The binder covered a surface made of strands and neighbouring loops on a HypC/HybG/HupF family hydrogenase formation chaperone from an Armatimonadota bacterium.

Target sequence: MCLAVPMRVVKIEGVEAEVEQSGTKLRARIDLIDDVHEGDYVLVHAGFVIQKVDQREAVETLQLLEALGLEPTDLIPSVTNPSTTAHQFNGSRDADAMDN

Starting antibody Fv: VH: DVQLQESGPSLVKPSQTLSLTCSVTGDSIEYNQWSWIRKFPGNRLEYMGFVITDTIMTYNPSLKSRISITRDTSKNQYYLDLNSVTTEDTATYYCANTQKDYWGQGTLVTVSA VL: DIVLTQSPATLSVTPGNSVSLSCRASQSVSSYLHWYQQKSHESPRLLIKYATTLNSGIPSRFSGSGSGTDFTLSINSVETEDFGMYFCQQDYELVGTFGGGTKLEIK

Predicted starting complex, target first:
């Protein structure tokens, strides 16, 4: 069972946002759901923000991952390579496979 | 290599439901955005909608009352159901992932009495 | 609904000459405008993404320009394999729309 990792909305530009967790950054569309703002915690799938998560719930989820010995960055799937969970992040996203 | 293949009937009667399957090989449909797009006679293209989870889909507003796009990740397939068809639904139907530029070959569906 | 209007509807050109195809949006789509080619009996093929970015594997004689509402696809020195239909598509909206297309044909 895959655990969904909460990501924090860092910056909104038009219909997209940059989201981040533990140094991993992704871009995602924010127009599937209403009222996404900077500072929100969200779940991302297939290049879309699909759900807001309240901050307390996000912290509890991250604490659960830590208690299970799971690193959040190892559970964040790349949009460009869905069979891997490794973050491709070291300074940039893989732009060729993502929406934008 | 990723391949998408449409399958289903080539002839459907008015008022029936048009049901198509897209079979995907070489990539998992669990991730990414998977779409149906149709081309009418006269070369007009219409984006019908897409699916990203078992429960999250987005549809063209003009079709919203008639369309369903679903998936079965265990078969690596996703589906189009278009209800209450008329002759105006005659088109070539493509399954696609436009973000990765994956397209099926297209299947012509004729709606005729 | 965002309407994309392509012009001309048909463009006749002698191979070796250059052409420009227009796509105009009824309201701003920012840079969320993409260009596709579709030849007879083939599926669409992405040429240009985000108004100006050449898709991998597409010849450099293709280029795109514009933003907002006014977009152009340019083909420098048209080759015989370039004849067919060209569509613009916006995905500023979640379910985007296509233009009506431009047919590029041999003069």
């Amino acid at each position: 069972m895959c655990l969904a990792v909460p990501m924090r909305v860092v910056k909104i530009e038009g219909v997209e946002a940059e989201v981040e967790q533990s140094g991993t950054k992704l871009r995602a569309r924010i127009d599937l759901i209403d009222d996404v703002h900077e500072g929100d915690y969200v779940l991302v799938h297939a290049g879309f923000v699909i759900q807001k998560v309240d901050q307390r719930e996000a912290v509890e989820t991250l604490q659960l991952l830590e208690a299970l010995g799971l690193e959040p960055t190892d559970l964040i799937p790349s949009v460009t390579n869905p069979s891997t969970t490794a973050h491709q992040f070291n300074g940039s996203r893989d732009a060729d496979a993502m929406d934008n | 290599d990723v391949q998408l293949q449409e399958s289903g009937p080539s002839l459907v009667k008015p008022s029936q439901t048009l049901s198509l399957t897209c079979s995907v090989t070489g990539d998992s449909i669990e991730y990414n955005q998977w779409s149906w797009i149709r081309k009418f006679p006269g070369n007009r293209l219409e984006y019908m909608g897409f699916v990203i989870t078992d429960t999250i889909m987005t549809y063209n507003p003009s079709l919203k009352s008639r369309i369903s796009i679903t998936r079965d990740t265990s078969k690596n397939q996703y589906y189009l159901d278009l209800n209450s068809v008329t002759t105006e639904d005659t088109a070539t139907y493509y399954c696609a992932n436009t973000q990765k530029d994956y397209w099926g070959q297209g299947t012509l569906v004729t709606v005729s009495a | 609904d965002i309407v994309l209007t392509q012009s001309p509807a048909t463009l006749s050109v002698t191979p070796g000459n250059s052409v420009s195809l227009s796509c105009r949006a009824s309201q701003s789509v920012s840079s969320y405008l993409h260009w596709y080619q579709q030849k007879s009996h083939e599926s669409p093929r992405l040429l240009i993404k985000y108004a100006t970015t050449l898709n991998s594997g597409i010849p450099s004689r293709f280029s795109g320009s514009g933003s907002g509402t006014d977009f152009t696809l340019s083909i420098n020195s048209v080759e015989t394999e370039d004849f067919g239909m060209y569509f613009c598509q916006q995905d500023y909206e979640l379910v985007g729309t296509f233009g009506g297309g431009t047919k590029l044909e041999i003069k």

Binder residues carry the prefix H: for the heavy chain or L: for the light chain, and target residues have no prefix. Numbering is sequential along each chain. At the outset, the heavy chain lay mainly over His45, Ala46, Phe48 and Ile50, while the light chain extended across Val15, Glu16, Arg29, Asp31 and Leu32. All structures and binding effects were computed, not measured. Each step made one or more swaps in the parent, the best design up to that point.

## Step 1: Heavy position 31

The predicted affinity after H:Tyr31→Ile was essentially unaltered, and the parent was retained. In CDR-H1, the tyrosine had rested against His45 and Pro82. The smaller isoleucine only grazed Ser78 and Val79 in a shifted pose, suggesting that the ring's packing was dispensable.

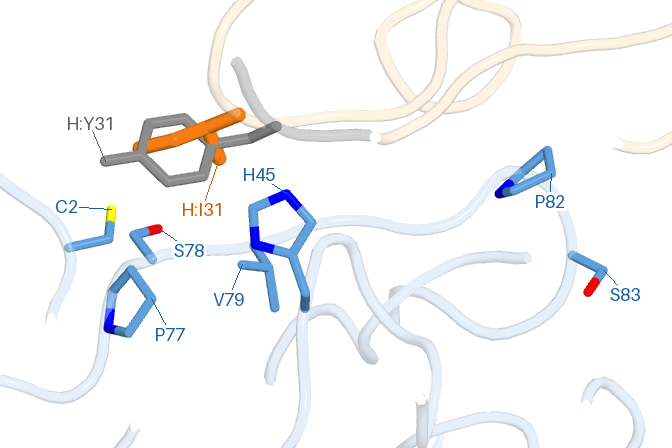
H:Tyr31→Ile is shown near His45, Ser78, Val79 and Pro82, with the old side chain gray, the new one orange and target residues blue. Each close-up shows one of several predicted models, with close polar atoms joined by dashes; a bond that most other predictions lack is treated as absent in the text.

## Step 2: Heavy positions 27 and 52

With H:Asp27→Val + H:Ile52→Met, modelled binding fell far below the parent's, and the pair was discarded. H:Asp27 in CDR-H1 had merely brushed Pro82, whereas H:Ile52 in CDR-H2 had packed against Ala46 and Phe48 and formed a backbone hydrogen bond to His45. The variant could not be placed reliably on the target. Replacing the well-seated isoleucine with a longer, more flexible side chain seemed the likelier cause, although the swaps were not separated.

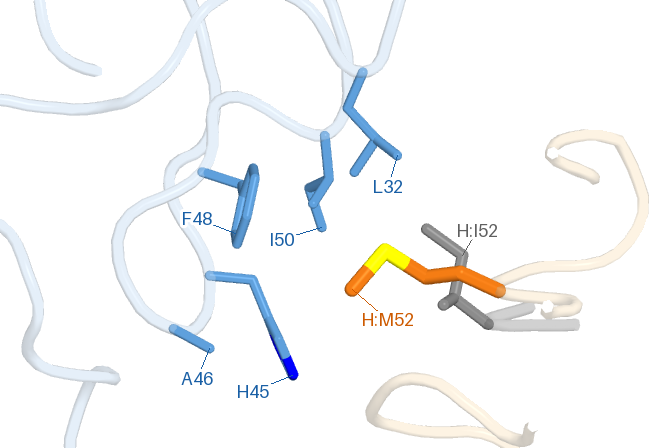
H:Ile52→Met is shown with Leu32, His45, Ala46, Phe48 and Ile50.

## Step 3: Four swaps in CDR-H1 and CDR-H2

The H:Asp27→Leu + H:Glu30→Thr + H:Tyr31→Trp + H:Ile52→Met variant was predicted to underperform the parent by a wide margin and was dropped. H:Glu30, H:Tyr31 and H:Ile52 had all met His45, through backbone hydrogen bonds or ring packing. Reshaping them together may have disturbed that fit, but no dependable pose emerged to show how.

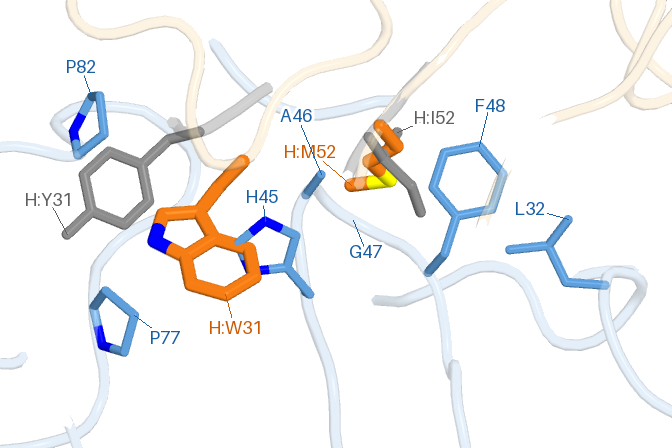
H:Tyr31→Trp and H:Ile52→Met are overlaid on the parent's pose near His45, Ala46, Phe48 and Pro82.

## Step 4: Heavy position 33

The H:Gln33→Met variant's affinity was estimated to be higher than the parent's, and it became the new parent. This CDR-H1 position lay against Phe48 both before and after the swap. Methionine offers a similar reach without glutamine's polar amide, so it probably made a better partner for the aromatic ring. The pose also moved, bringing H:Tyr31 against Pro77 and L:Tyr50 against Ala86, which may have contributed.

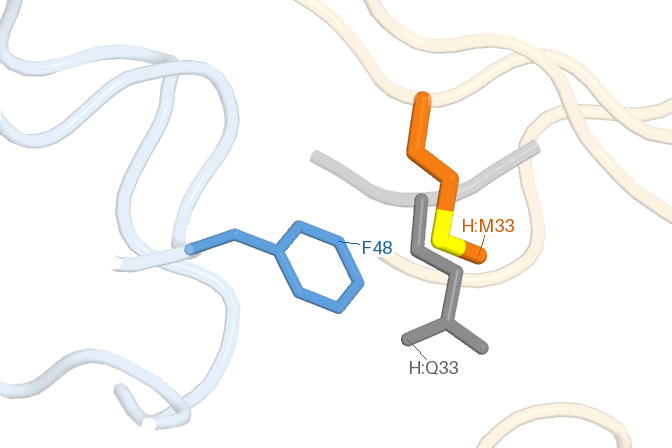
H:Gln33→Met is shown beside Phe48.

## Step 5: Light positions 30 and 93

Introducing L:Ser30→Ile + L:Glu93→Gly kept the computed affinity about level, so the parent stood. L:Ser30 in CDR-L1 had made no lasting contact, and isoleucine just reached Gly14 as the pose shifted. Position 93 in CDR-L3 skimmed Arg29 with either residue. Glutamate can pair with arginine, but this one apparently supplied no important salt bridge.

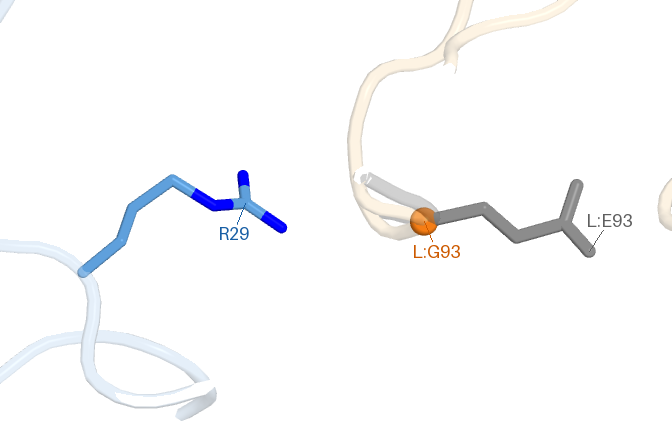
L:Glu93→Gly is shown near Arg29, with the parent overlaid on the new pose.

## Step 6: Valines in both chains

H:Ile52→Val + L:Asp91→Val yielded a binder expected to grip less firmly than the parent, and it was set aside. Position 91 in CDR-L3 kept its backbone hydrogen bond to Arg29. H:Val52, one carbon smaller than isoleucine, packed against His45 and Phe48 but lost the hydrogen bond to His45 and the packing with Ala46. The altered pose also parted L:Tyr50 from Ala86. A looser CDR-H2 fit could explain the decline, as could removing a negative charge near Arg29.

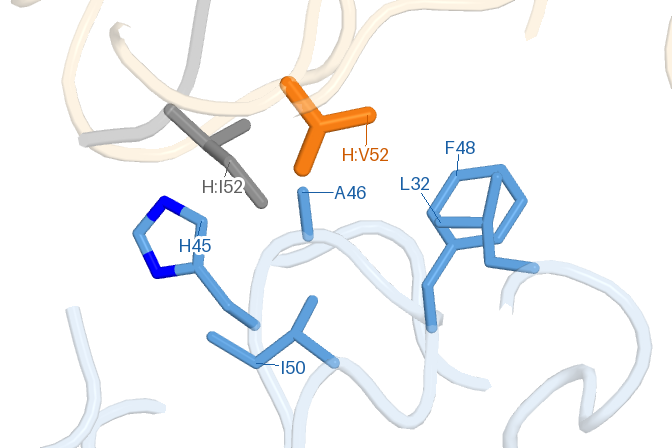
H:Ile52→Val is shown among His45, Ala46, Phe48 and Ile50.

## Step 7: Light position 31

For L:Ser31→Tyr, predicted affinity was little changed, and the swap was not kept. The CDR-L1 serine had no stable partner, and even the larger tyrosine made only glancing contact with Glu16 and Arg27. L:Tyr50 again left Ala86 as the binder moved, which suggested that this contact mattered little.

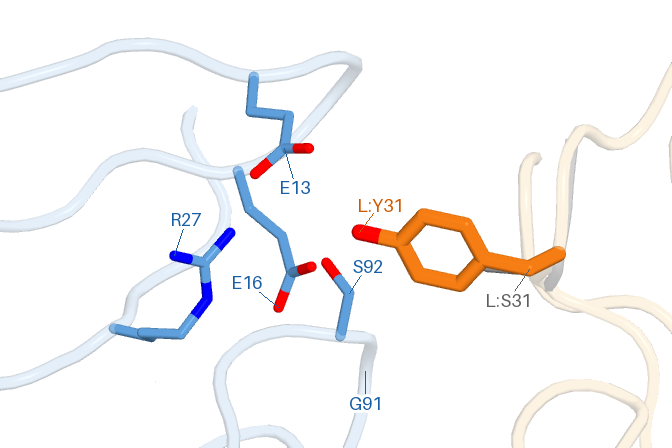
L:Ser31→Tyr is shown near Glu13, Glu16 and Arg27, with the parent superimposed on the new pose.

## Step 8: Swaps across three loops

H:Glu30→Asn + H:Tyr31→Leu + H:Ile52→Thr + L:Tyr32→Leu sent modelled binding sharply down, and the parent was retained. The heavy swaps altered the residues around His45 and put a polar hydroxyl where isoleucine had met Ala46 and Phe48. In CDR-L1, L:Tyr32 had lain against Val15 and Glu16 and hydrogen-bonded to the latter, something a leucine side chain cannot do. Without a trustworthy pose, the loss could not be traced to any one swap.

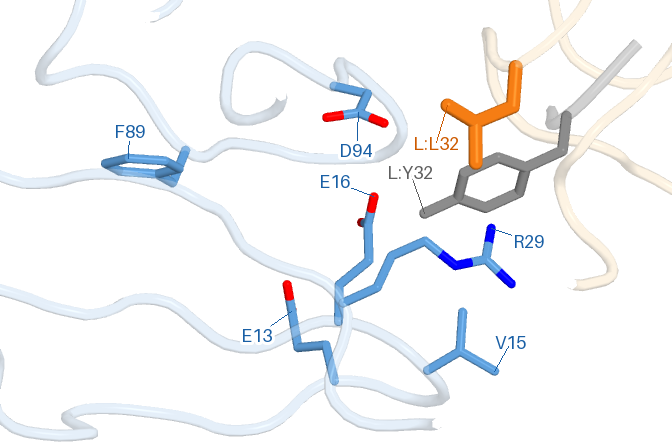
L:Tyr32→Leu is shown with Glu13, Val15, Glu16 and Arg29.

## Step 9: Heavy position 99

The H:Gln99→Arg variant greatly underperformed the parent in predicted binding and was rejected. The CDR-H3 glutamine had hydrogen-bonded to the backbone of Ala46, while the variant had no well-defined placement. Arginine is longer and positively charged, and probably could not reproduce the geometry of the neutral amide's bond.

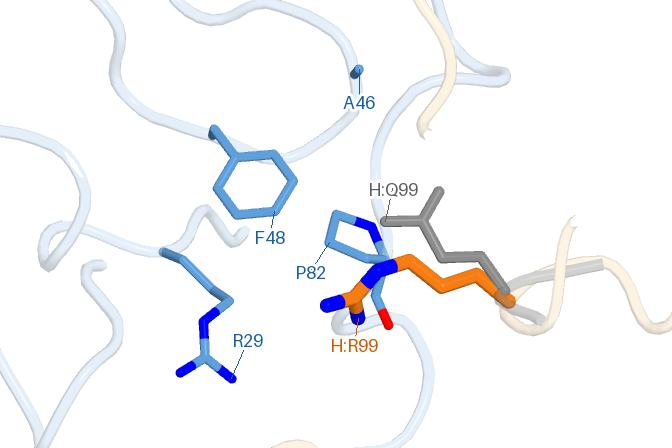
H:Gln99→Arg is overlaid on the parent's pose near Arg29, Ala46, Phe48 and Pro82.

## Step 10: Four light-chain swaps

The affinity of L:Lys49→His + L:Thr53→Ile + L:Tyr92→Phe + L:Leu94→Phe was estimated to be far lower than the parent's, and none of the swaps was kept. Framework L:Lys49 had only grazed Thr85, and L:Thr53 in CDR-L2 had no regular partner. CDR-L3 had more to lose: L:Tyr92 met Val15 and made a backbone hydrogen bond to Arg29, while L:Leu94 nestled against Asp31, Leu32 and Phe48. A rigid ring at position 94 may have fitted poorly, though the variant's pose was too uncertain to tell.

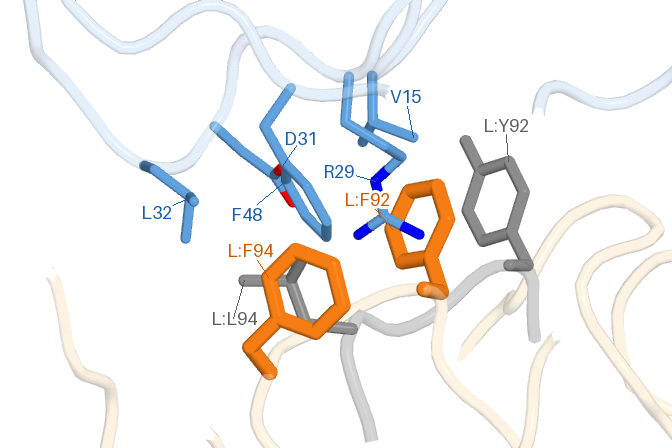
L:Leu94→Phe and L:Tyr92→Phe are shown with Val15, Arg29, Asp31, Leu32 and Phe48.

## Step 11: Two asparagines

Introducing H:Asn32→Ser + L:Asn55→Asp raised the predicted affinity, and both swaps were carried forward. In CDR-H1, the serine kept a faint contact with Ala46 and also brushed Ser83 and Thr84. Position 55 in CDR-L2, previously without a steady partner, just reached Phe89. The pose shifted, and L:Tyr50 lost Ala86. Such marginal contacts did not clearly explain the gain.

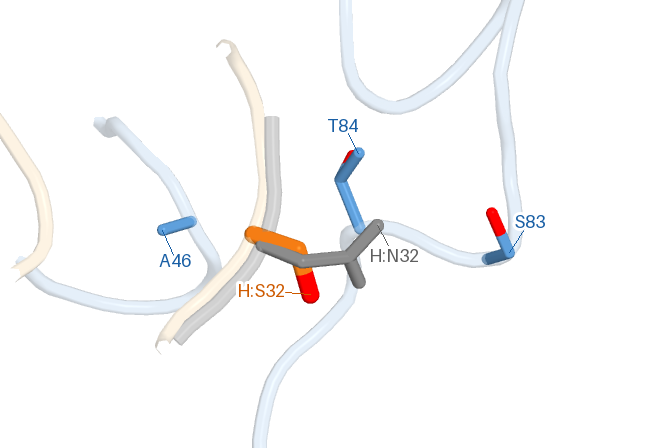
H:Asn32→Ser is shown near Ala46, Ser83 and Thr84, with the previous parent overlaid on the new pose.

## Step 12: Loops and light framework

H:Tyr31→His + H:Lys100→Ser + L:Lys49→Trp + L:Asp55→Ile yielded a binder predicted to hold the target more firmly, and it became the parent. The heavy chain gave up contacts. H:Tyr31 had packed against His45 and Pro77, whereas histidine only skimmed His45 and Ala46. H:Lys100 in CDR-H3 had lain against Ser83 and hydrogen-bonded to its backbone, whereas serine merely grazed Thr80 and Thr85.

The light chain gained contacts as the pose changed. L:Lys49 had rested on Phe89, which L:Asp55 had brushed. Now L:Trp49 covered Asn81, Pro82 and Ser83, while L:Ile55 and the unchanged L:Leu46 pressed against Pro82. Proline packs well with aromatic and aliphatic groups, so this nonpolar cluster plausibly drove the gain, although no swap was tested alone.

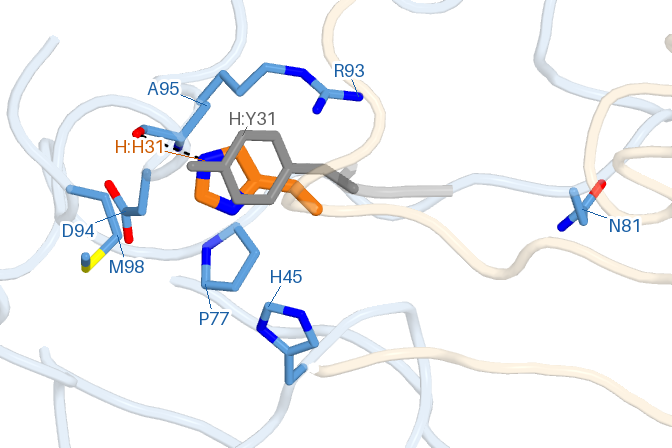
H:Tyr31→His is shown with His45, Pro77 and Asn81.

## Step 13: Heavy loops and light position 94

With H:Ser32→Thr + H:Ile52→Val + H:Thr53→Val + L:Leu94→Trp, predicted affinity was severely compromised, and the parent stood. Heavy position 32 remained peripheral and position 53 still met His45, but H:Val52 lost the backbone hydrogen bond and close packing. L:Trp94 kept Leu32 and Phe48 while trading Asp31 for Arg29. In the shifted pose, H:Phe50 moved from Phe48 to Leu32, and L:Leu46 left Pro82. Shrinking one neighbour of Phe48 while enlarging another may have unseated the interface.

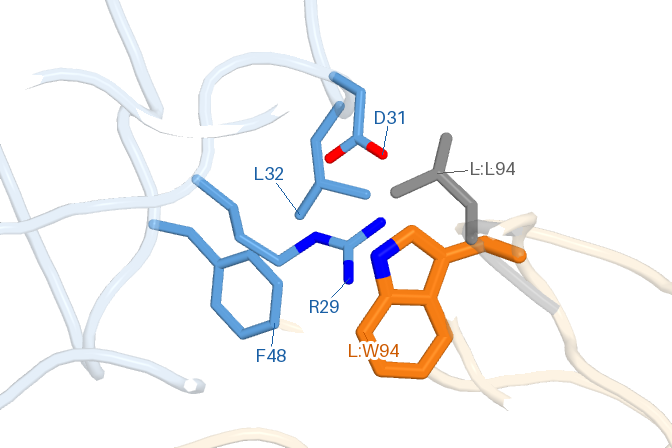
L:Leu94→Trp is shown with Arg29, Asp31, Leu32 and Phe48, with the parent superimposed on the new pose.

## Step 14: Heavy 56 and light 91

H:Ile56→Lys + L:Asp91→Met took computed binding far below the parent's and was discarded. H:Ile56 in CDR-H2 had bridged Leu32 and Ile50, whereas lysine retained only Ile50 as the pose moved. L:Met91 preserved the backbone hydrogen bond to Arg29. A charge beside nonpolar residues was a plausible cost, as was removing the aspartate near Arg29, a change shared with step 6.

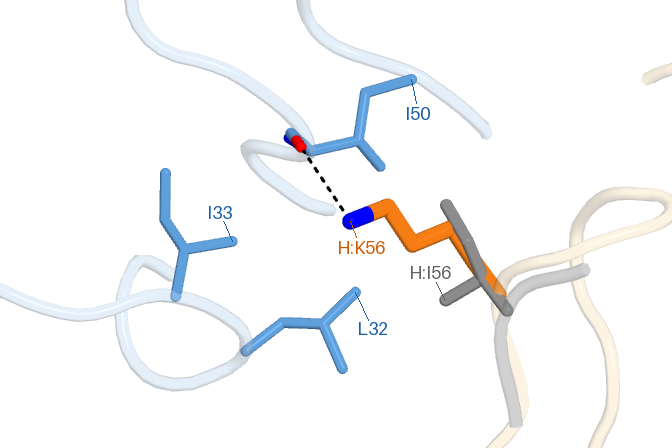
H:Ile56→Lys is shown beside Leu32, Ile33 and Ile50.

## Step 15: Heavy position 99 revisited

The H:Gln99→His variant was predicted to underperform the parent and was not kept. Histidine settled against Phe48 but gave up the hydrogen bond to the Ala46 backbone. Together with the arginine result, this suggested that glutamine's well-placed bond was worth more here than extra packing.

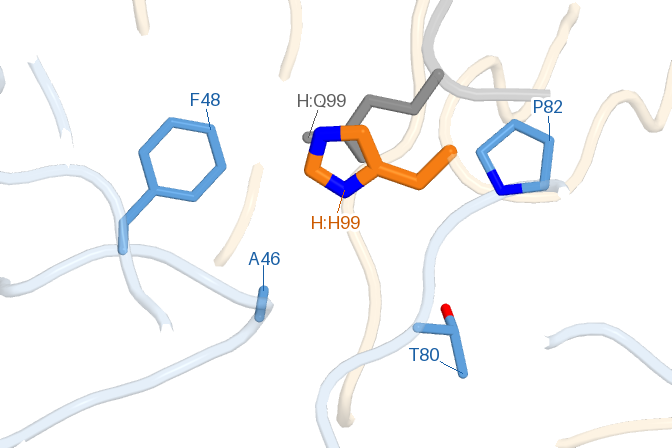
H:Gln99→His is shown with Ala46, Phe48, Thr80 and Pro82.

## Step 16: Heavy positions 30 and 52

The H:Glu30→Val + H:Ile52→Asn variant's affinity was estimated to be much lower than the parent's, and it was dropped. Both original residues had made backbone hydrogen bonds to His45. No reliable pose was found, but polar asparagine was probably a poor substitute for isoleucine against Ala46 and Phe48, and the branched valine may also have disturbed CDR-H1.

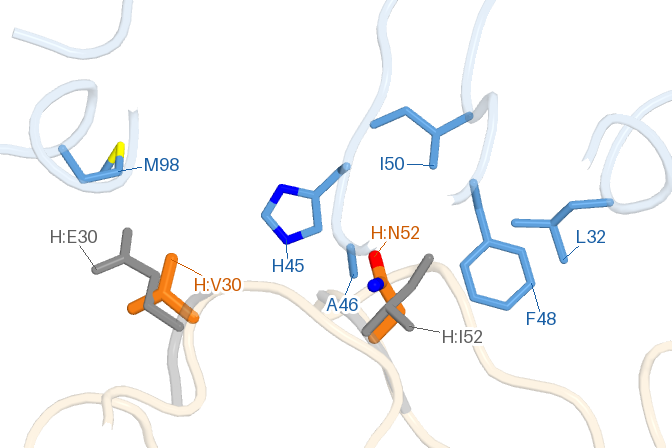
H:Ile52→Asn and H:Glu30→Val are overlaid on the parent's pose near His45, Ala46 and Phe48.

## The resulting design

The best design came from step 12, and its predicted binding was far better than that of the start. It carried H:Tyr31→His + H:Asn32→Ser + H:Gln33→Met + H:Lys100→Ser + L:Lys49→Trp + L:Asn55→Ile, and its interface was modelled with confidence.

Final sequences: VH: DVQLQESGPSLVKPSQTLSLTCSVTGDSIEHSMWSWIRKFPGNRLEYMGFVITDTIMTYNPSLKSRISITRDTSKNQYYLDLNSVTTEDTATYYCANTQSDYWGQGTLVTVSA VL: DIVLTQSPATLSVTPGNSVSLSCRASQSVSSYLHWYQQKSHESPRLLIWYATTLISGIPSRFSGSGSGTDFTLSINSVETEDFGMYFCQQDYELVGTFGGGTKLEIK

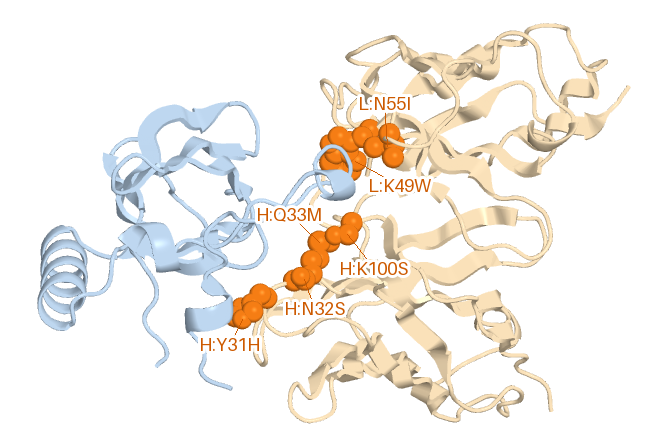
The whole final complex is shown with the target pale blue, the binder pale orange and the side chains that differ from the start as orange spheres.

The predictions favored closely fitted nonpolar side chains over Phe48, Leu32 and Ile50, supplied by H:Met33, H:Phe50, H:Ile52, H:Ile56 and L:Leu94. Methionine at heavy position 33 gave the only gain attributable to a single swap. They also favored a design with aromatic and aliphatic groups around Pro82, from L:Trp49, L:Leu46 and L:Ile55.

Hydrogen bonds complemented this packing. Glutamine was preferred at heavy position 99, facing the Ala46 backbone, and L:Tyr32 bonded to Glu16. Backbone hydrogen bonds linked H:Glu30 and H:Ile52 to His45, and L:Asp91 and L:Tyr92 to Arg29.

The clearest swaps to avoid were arginine or histidine in place of H:Gln99. Predicted binding also fell in every variant that replaced H:Ile52 or L:Asp91, put an aromatic ring at light position 94, or placed a charge at heavy position 56, although those changes always came with other swaps.